# Minibinder variants against a Gossypium mRNA-decapping enhancer protein

The target was the Enhancer of mRNA-decapping protein 4 C-terminal domain-containing protein from Gossypium.

Target sequence: MPEAHLDPTKELARMIAEKKYEEAFTSALHRSDVSIVSWLCSQVNLQGILSMKPCPLNQGVLLALFQQLACDINKETSRKLVWMTDVAVAIIPSDPTIAMHVVPIFRQVSQIVDHLQSMSTTSASETASIRVLKFVINSVLNCK

Starting binder: MSKEELDELIKKLAKRFLREAGVEANEETERQVLELIRSIFEDGVPDEEIFSLVKVAVRILARLSQ

This is the structural model for those sequences.
């Protein structure tokens, strides 16, 4: 189909050029194609976006991003570990729009990260990033 | 540097990171951060990477304490 051959990254690039970050990330996440989500993360200053007050990405978008990056963690591992950590720190576990989903998703991601850690073929830098991500995950899971 | 000197440095770093993040340090949070720093030191990454990584990690403690 002609529309299926259009590069979705051109439309996403236009959205981020116009600073429509919420729209861009929502569109990318809806596609359920982690390669597109990963590409979008690479095209922006994600830490800068997450530091804005108010943050332009709602909590549902942040939680979905956290989960989708984890599901394909073996590709671009080092970058995804950094992105996931930054996103996790920006998640507000008590936010009523996501509160009932935080624990199940963080437990799912924790299991994925545990498996990644057990593979023992990661670089020293990736190992350190895994320790930090696990520290953040465990902090969220152990908080009331 | 001796093992005792390294342990004292890591303890001072843990306290500094918590203070800079505005986290009220207690023995449990200090221990958690100390253990994280020690583990990353043992991974063998450059010092600047350690500082950057720990800084991010401690921000979650500040976030959750509020």
């Amino acid at each position: 189909m002609p529309e299926a051959h259009l590069d979705p990254t051109k439309e996403l690039a236009r959205m981020i050029a116009e600073k429509k970050y919420e729209e861009a990330f929502t569109s990318a996440l809806h596609r359920s194609d982690v390669s597109i989500v990963s590409w979008l993360c690479s095209q922006v200053n994600l830490q800068g976006i997450l530091s804005m007050k108010p943050c332009p990405l709602n909590q549902g978008v942040l939680l979905a991003l956290f989960q989708q990056l984890a599901c394909d963690i073996n590709k671009e591992t080092s970058r995804k570990l950094v992105w996931m950590t930054d996103v996790a720190v920006a998640i507000i576990p008590s936010d009523p729009t996501i509160a009932m989903h935080v624990v199940p998703i963080f437990r799912q991601v924790s299991q994925i990260v545990d498996h990644l850690q057990s593979m023992s073929t990661t670089s020293a830098s990736e190992t350190a990033s895994i320790r930090v991500l696990k520290f953040v995950i465990n902090s969220v899971l152990n908080c009331k | 540097m001796s093992k005792e000197e390294l342990d004292e440095l890591i303890k001072k770093l843990a306290k500094r990171f918590l203070r800079e993040a505005g986290v009220e340090a207690n023995e449990e949070t200090e221990r958690q951060v100390l253990e994280l720093i020690r583990s990353i030191f043992e991974d063998g990454v450059p010092d600047e990477e350690i500082f950057s990584l720990v800084k991010v990690a401690v921000r979650i403690l500040a976030r959750l304490s509020q």

All structures, and all judgments of whether a mutation raised, lowered or preserved binding, were computed rather than measured.

## p.Ser39Trp and p.Ala57Phe

Binder Ser39, in helix 2, lay against target Arg131, and binder Ala57, in helix 3, against target Phe135. Built from the starting design, the variant with p.Ser39Trp and p.Ala57Phe was predicted to be much the weaker binder. No reliable complex emerged. Either large ring could have crowded the interface.

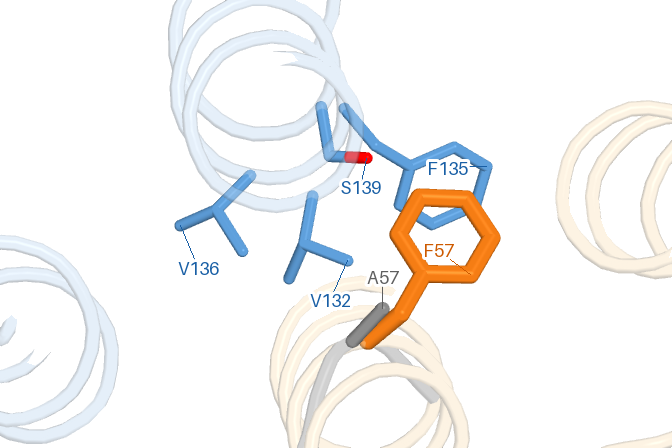
p.Ala57Phe overlaid on the earlier pose, with the old side chain gray, the new one orange, and target Val132, Phe135, Val136 and Ser139 blue. Only one of the repeated predictions is pictured each time, with dashes for its possible hydrogen bonds; some don't hold up in repeat predictions, and the text doesn't count them.

## p.Ala57Lys

p.Ala57Lys replaced the binder methyl group touching target Phe135 with a long, charged chain. Modeling suggested that it greatly loosened binding versus the running best, still the starting design. The binder found no convincing position, probably because this hydrophobic spot offered lysine too little room.

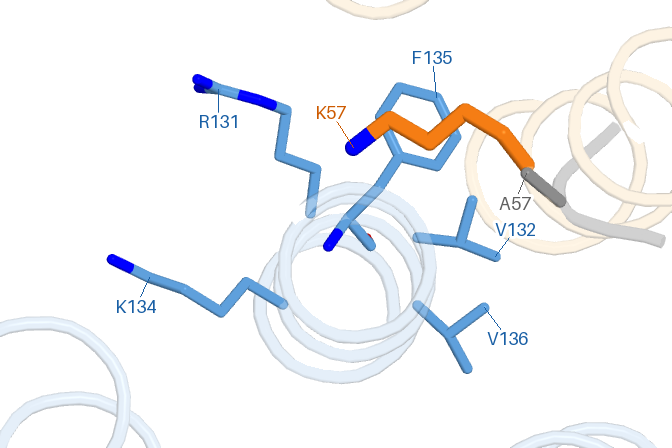
p.Ala57Lys overlaid on the earlier pose, near target Val132, Phe135 and Val136.

## p.Leu53Met and p.Ala57Phe

Binder Leu53, in helix 3, contacted target Ala128 and Val132, while binder Ala57 met target Phe135. With p.Leu53Met and p.Ala57Phe, binding was expected to be far weaker than the running best's. The docking was uncertain. Bulk at position 57 was again the suspect, although methionine was never tested alone.

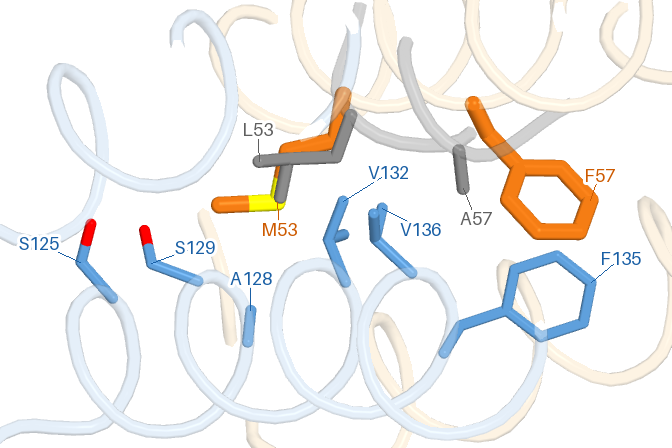
p.Leu53Met and p.Ala57Phe, with target Ala128, Val132 and Phe135.

## p.Ile10Ala and p.Arg63Lys

Binder Ile10, in helix 1, had no stable target contact. Binder Arg63, in helix 3, hydrogen-bonded to the backbone of target Val89 and Ala90 and leaned on Ala90 and Ile92. Together, p.Ile10Ala and p.Arg63Lys appeared beneficial to predicted binding, and this variant became the running best.

Binder Ala10 also made no lasting contact. Lys63 kept both hydrogen bonds and now rested on target Val89. Lysine may have fitted better, or the helix 1 mutation may have acted indirectly, but neither was isolated.

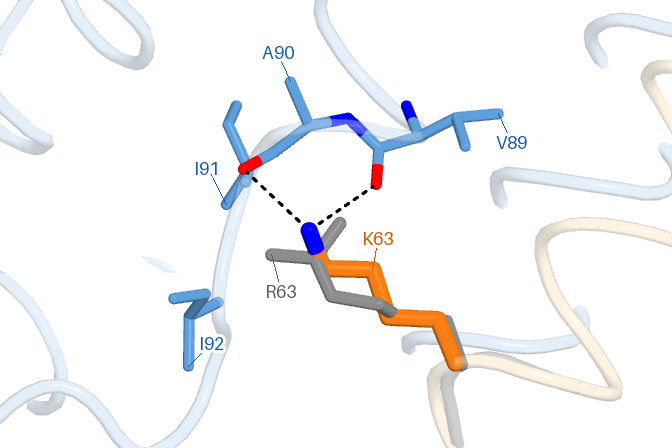
p.Arg63Lys, with target Val89, Ala90 and Ile92.

## p.Val56Ile

Binder Val56, in helix 3, only grazed target Thr85, Asp86 and Val89. The p.Val56Ile variant was predicted to be neither stronger nor weaker than the running best and was not kept. Isoleucine reached target Val132, so one extra carbon apparently fitted without adding much.

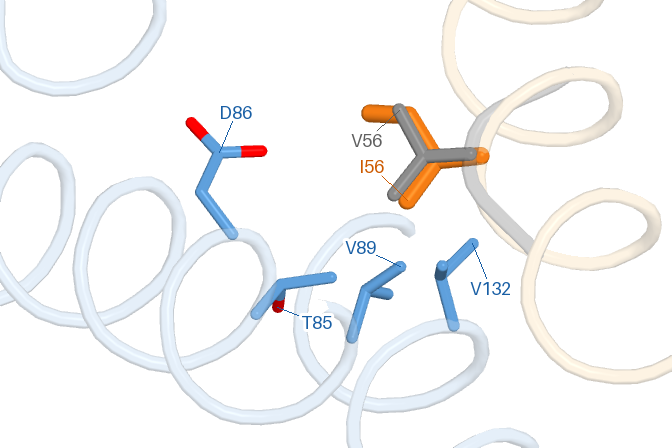
p.Val56Ile, with target Thr85, Asp86, Val89 and Val132.

## p.Lys63Ser

p.Lys63Ser shortened the binder side chain that touched target Val89 and hydrogen-bonded to the backbone there and at Ala90. The modeled complex suggested essentially unchanged binding, and the running best retained lysine. Serine merely brushed target Val89 and Ile91. The lost hydrogen bonds seemed dispensable, perhaps because water could replace them.

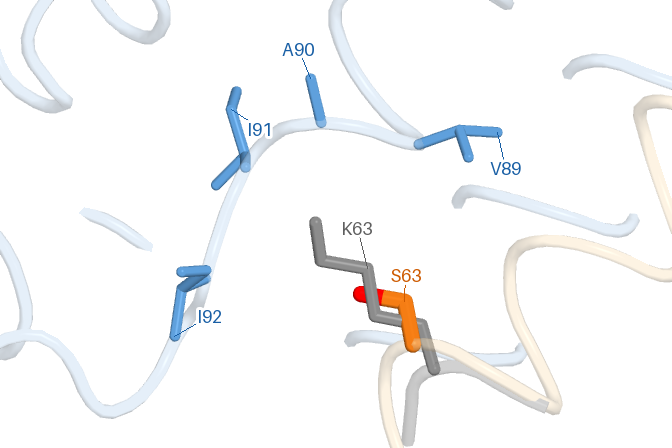
p.Lys63Ser, with target Val89, Ala90 and Ile91.

## p.Leu36Gly

Binder Leu36, in helix 2, had packed against target Arg131, Val132 and Phe135 in the starting complex. For the p.Leu36Gly variant, expected binding was far below the running best's. No dependable pose was found. Glycine removed a hydrophobic side chain that likely anchored helix 2, and it may also have destabilized the helix.

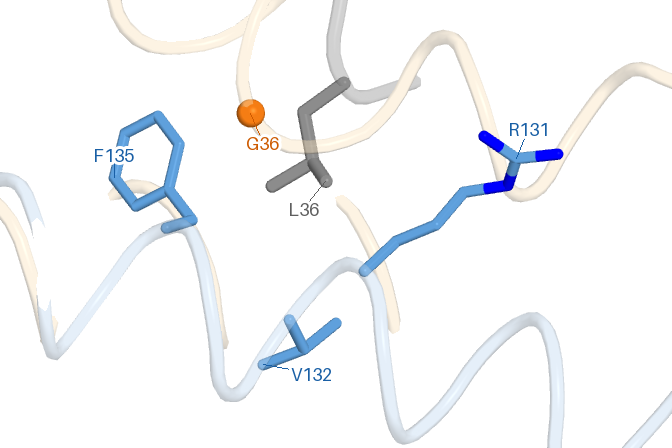
p.Leu36Gly overlaid on the earlier pose, near target Arg131, Val132 and Phe135.

## p.Val56Ile and p.Ala57Gly

Binder Val56 skimmed target Thr85, Asp86 and Val89, and binder Ala57 sat against target Phe135. Combining p.Val56Ile with p.Ala57Gly appeared highly detrimental to predicted binding relative to the running best.

Binder Ile56 met target Thr85, while Gly57 hardly reached target Phe135 and Val136. Binder Ile40, Val45 and Ile60 lost their respective contacts with target Ala128, Ala124 and Phe135. Since p.Val56Ile alone had been neutral, glycine was the likelier cause, through lost packing or a more flexible helix.

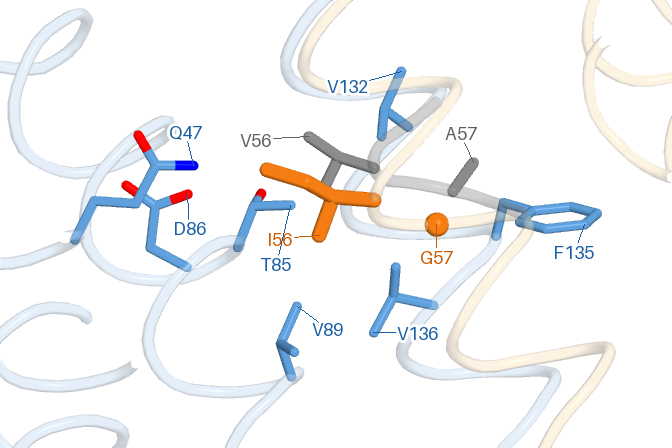
p.Val56Ile and p.Ala57Gly, with target Thr85, Val89, Phe135 and Val136.

## p.Leu53Gln

p.Leu53Gln put a polar amide where binder Leu53 had touched target Ala128 and Val132. The variant was predicted to be the stronger binder and replaced the running best.

Binder Gln53 still contacted target Val132, reached Val82 and hydrogen-bonded to Ser129. Binder Ile50 settled onto target Ala128, and binder Val56 onto target Val89. Meanwhile, binder Ile40 and Asp43 let go of target Ala128, and Asp43 also left target Thr127. Glutamine plausibly suited this mixed surface by packing with its stem and pairing its tip with the serine.

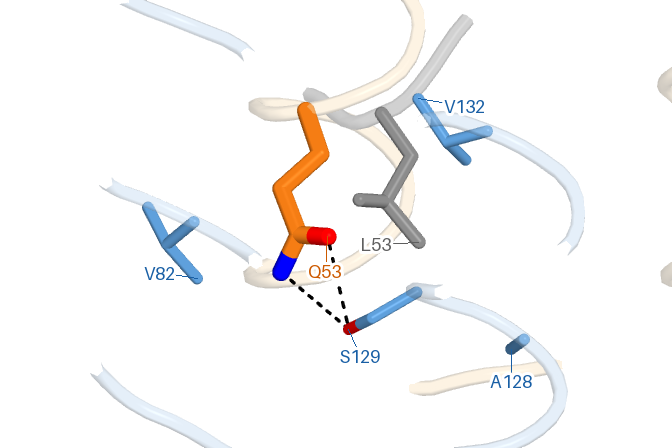
p.Leu53Gln, with target Val82, Ala128, Ser129 and Val132.

## p.Ile40Asn and p.Gln53Val

Binder Ile40, in helix 2, now lay along target Arg131, and binder Gln53 engaged target Val82, Ser129 and Val132. The model suggested that p.Ile40Asn with p.Gln53Val left binding about level with the running best. Neither was carried forward.

Binder Val53 retained only target Val132, whereas Asn40 touched target Ala128 and hydrogen-bonded to Arg131. Binder Glu49 gained a hydrogen bond to target Ser125, and several packing contacts shifted. These gains may have offset the lost glutamine contacts.

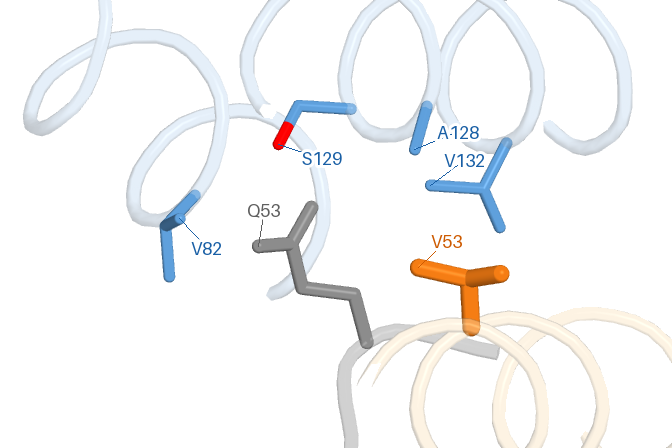
p.Gln53Val, with target Val82, Ser129 and Val132.

## p.Ala57Tyr

In the running best, binder Ala57 lightly touched target Thr85, Val89, Val132, Phe135 and Val136. For p.Ala57Tyr, binding was expected to be much weaker. The variant had no credible docked arrangement. Alanine's light contacts probably marked an enclosed space too small for a ring.

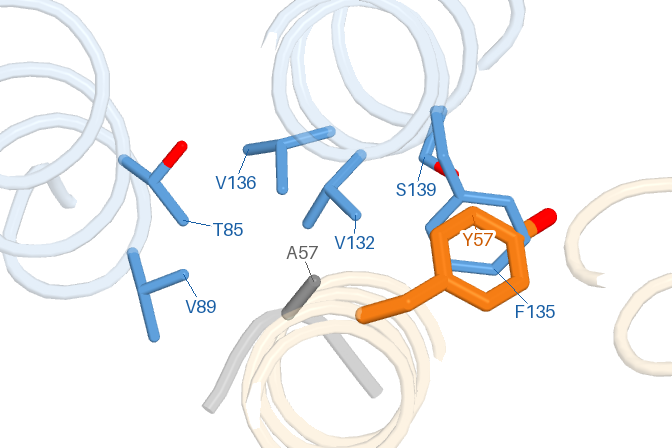
p.Ala57Tyr overlaid on the earlier pose, near target Thr85, Val89, Val132, Phe135 and Val136.

## p.Leu36Ile and p.Leu61Val

Binder Leu36 pressed against target Arg131 and Phe135, and binder Leu61, in helix 3, shared Phe135. The pairing of p.Leu36Ile and p.Leu61Val appeared very damaging to predicted binding versus the running best. The complex could not be modeled reliably. Both replacements branch close to the backbone, which may have spoiled the fit or strained the helices, but their effects were not separated.

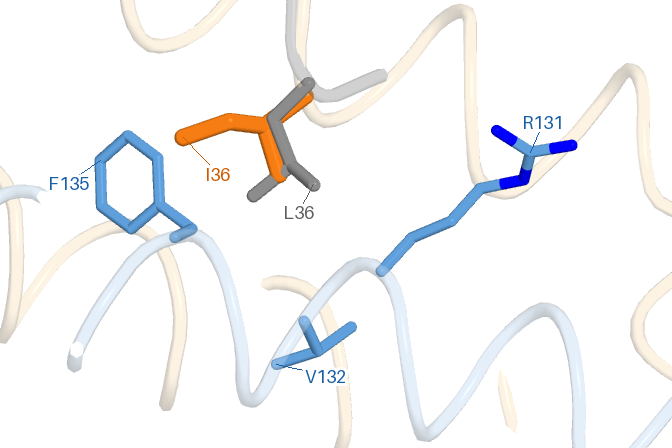
p.Leu36Ile overlaid on the earlier pose, near target Arg131, Val132 and Phe135.

## p.Val58Ala

Binder Val58, in helix 3, had only a marginal contact with target Phe135. Built from the running best, the p.Val58Ala variant was predicted to bind far more weakly.

Binder Ala58 made no persistent target contact. Binder Gln53 lost target Val82, and binder Ile60 traded target Ser139 and Val140 for Val89, while binder Ala57 and Leu61 gained contacts. These shifts did not clearly explain so large a drop. Valine may have supported the binder's own fold.

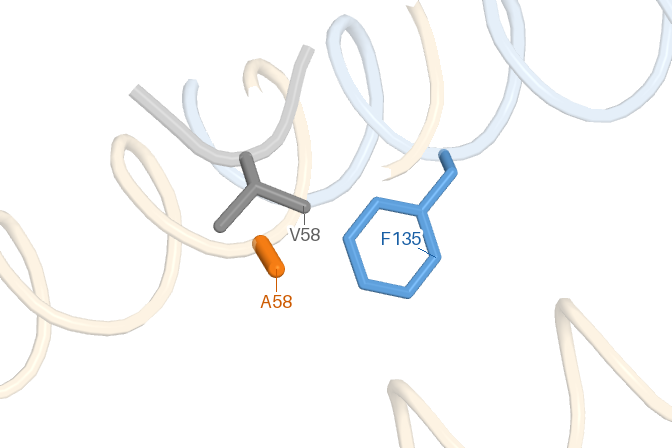
p.Val58Ala, with target Phe135.

## p.Leu36Gln

p.Leu36Gln made the binder side chain lying against target Arg131 and Phe135 polar. Modeling suggested that it sharply loosened binding versus the running best. No trustworthy pose resulted. As with glycine, the likely cost was the loss of leucine's hydrophobic fit against the ring and the arginine's carbon chain.

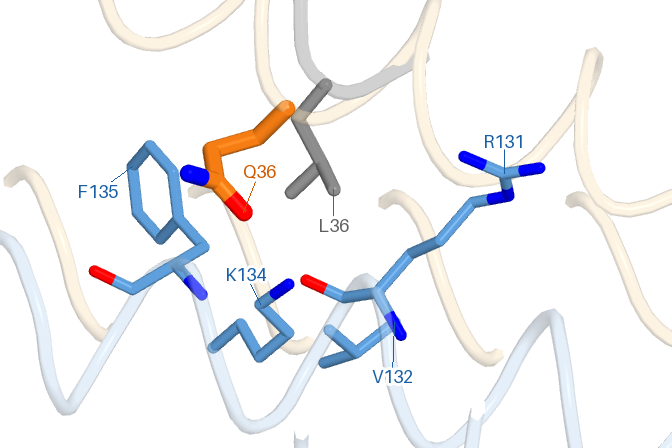
p.Leu36Gln overlaid on the earlier pose, near target Arg131, Val132 and Phe135.

## p.Val56Phe

Binder Val56 rested on target Val89 in the running best. With p.Val56Phe, expected binding was much weaker. The binder's placement became uncertain. A site that had earlier accepted isoleucine probably could not accommodate a rigid ring.

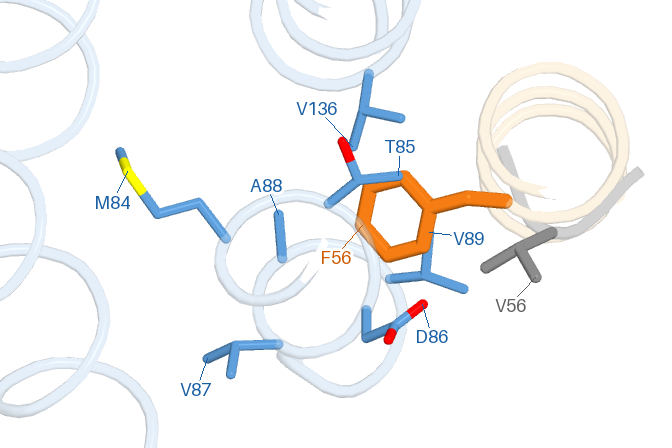
p.Val56Phe overlaid on the earlier pose, near target Thr85, Asp86 and Val89.

## p.Lys63Phe

Binder Lys63 lay against target Val89 and hydrogen-bonded to its backbone. p.Lys63Phe appeared strongly detrimental to predicted binding compared with the running best.

Binder Phe63 contacted target Ile92 instead. Binder Glu42 took over Asp43's salt bridge to target Arg131, and binder Ile60 slipped from target Ser139 and Val140 to Val89. Because serine had been tolerated here, displacement by the ring was a likelier cause than the missing hydrogen bond.

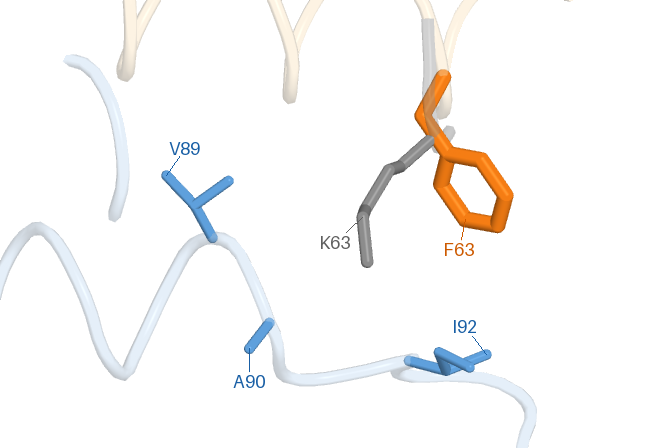
p.Lys63Phe, with target Val89, Ala90 and Ile92.

## The overall best design

The best design carried p.Ile10Ala, p.Leu53Gln and p.Arg63Lys. It was predicted to bind far better than the starting design, with a confidently modeled interface.

Final binder: MSKEELDELAKKLAKRFLREAGVEANEETERQVLELIRSIFEDGVPDEEIFSQVKVAVRILAKLSQ

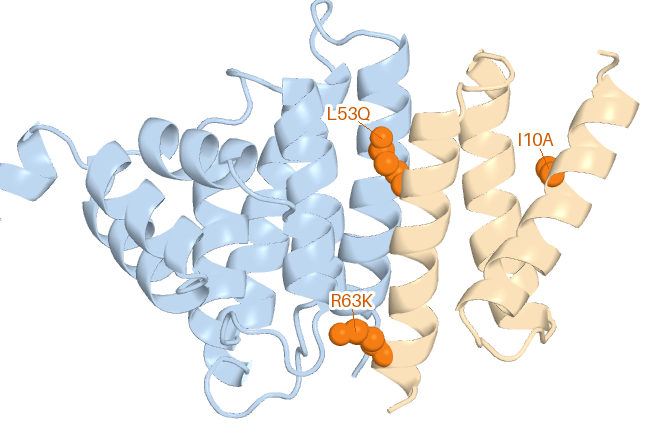
The final complex, with the target pale blue, the binder pale orange and the side chains that differ from the start as orange spheres.

## What the predictions favored

The predictions favored close hydrophobic packing on the target's helices. Binder Leu36 and Leu61 covered target Phe135, and every variant that replaced Leu36 fared much worse. Binder Ile60 met target Val136, Ser139 and Val140, binder Leu64 met target Pro93, Ser139 and Cys143, and binder Ile50 met target Ala128. Neither these last three binder residues nor Asp43, which formed a salt bridge with target Arg131, were mutated. Binder Ser39 and Ile40 also flanked that arginine.

On binder helix 3, the models preferred glutamine to leucine at 53, within reach of target Ser129, although valine there did about as well when paired with Asn40. They favored valine or isoleucine at 56, alanine at 57, valine at 58 and a polar residue such as lysine or serine at 63.

The choices to avoid were aromatic rings at binder positions 56, 57 and 63, lysine and probably glycine at 57, alanine at 58, and glycine or glutamine at 36.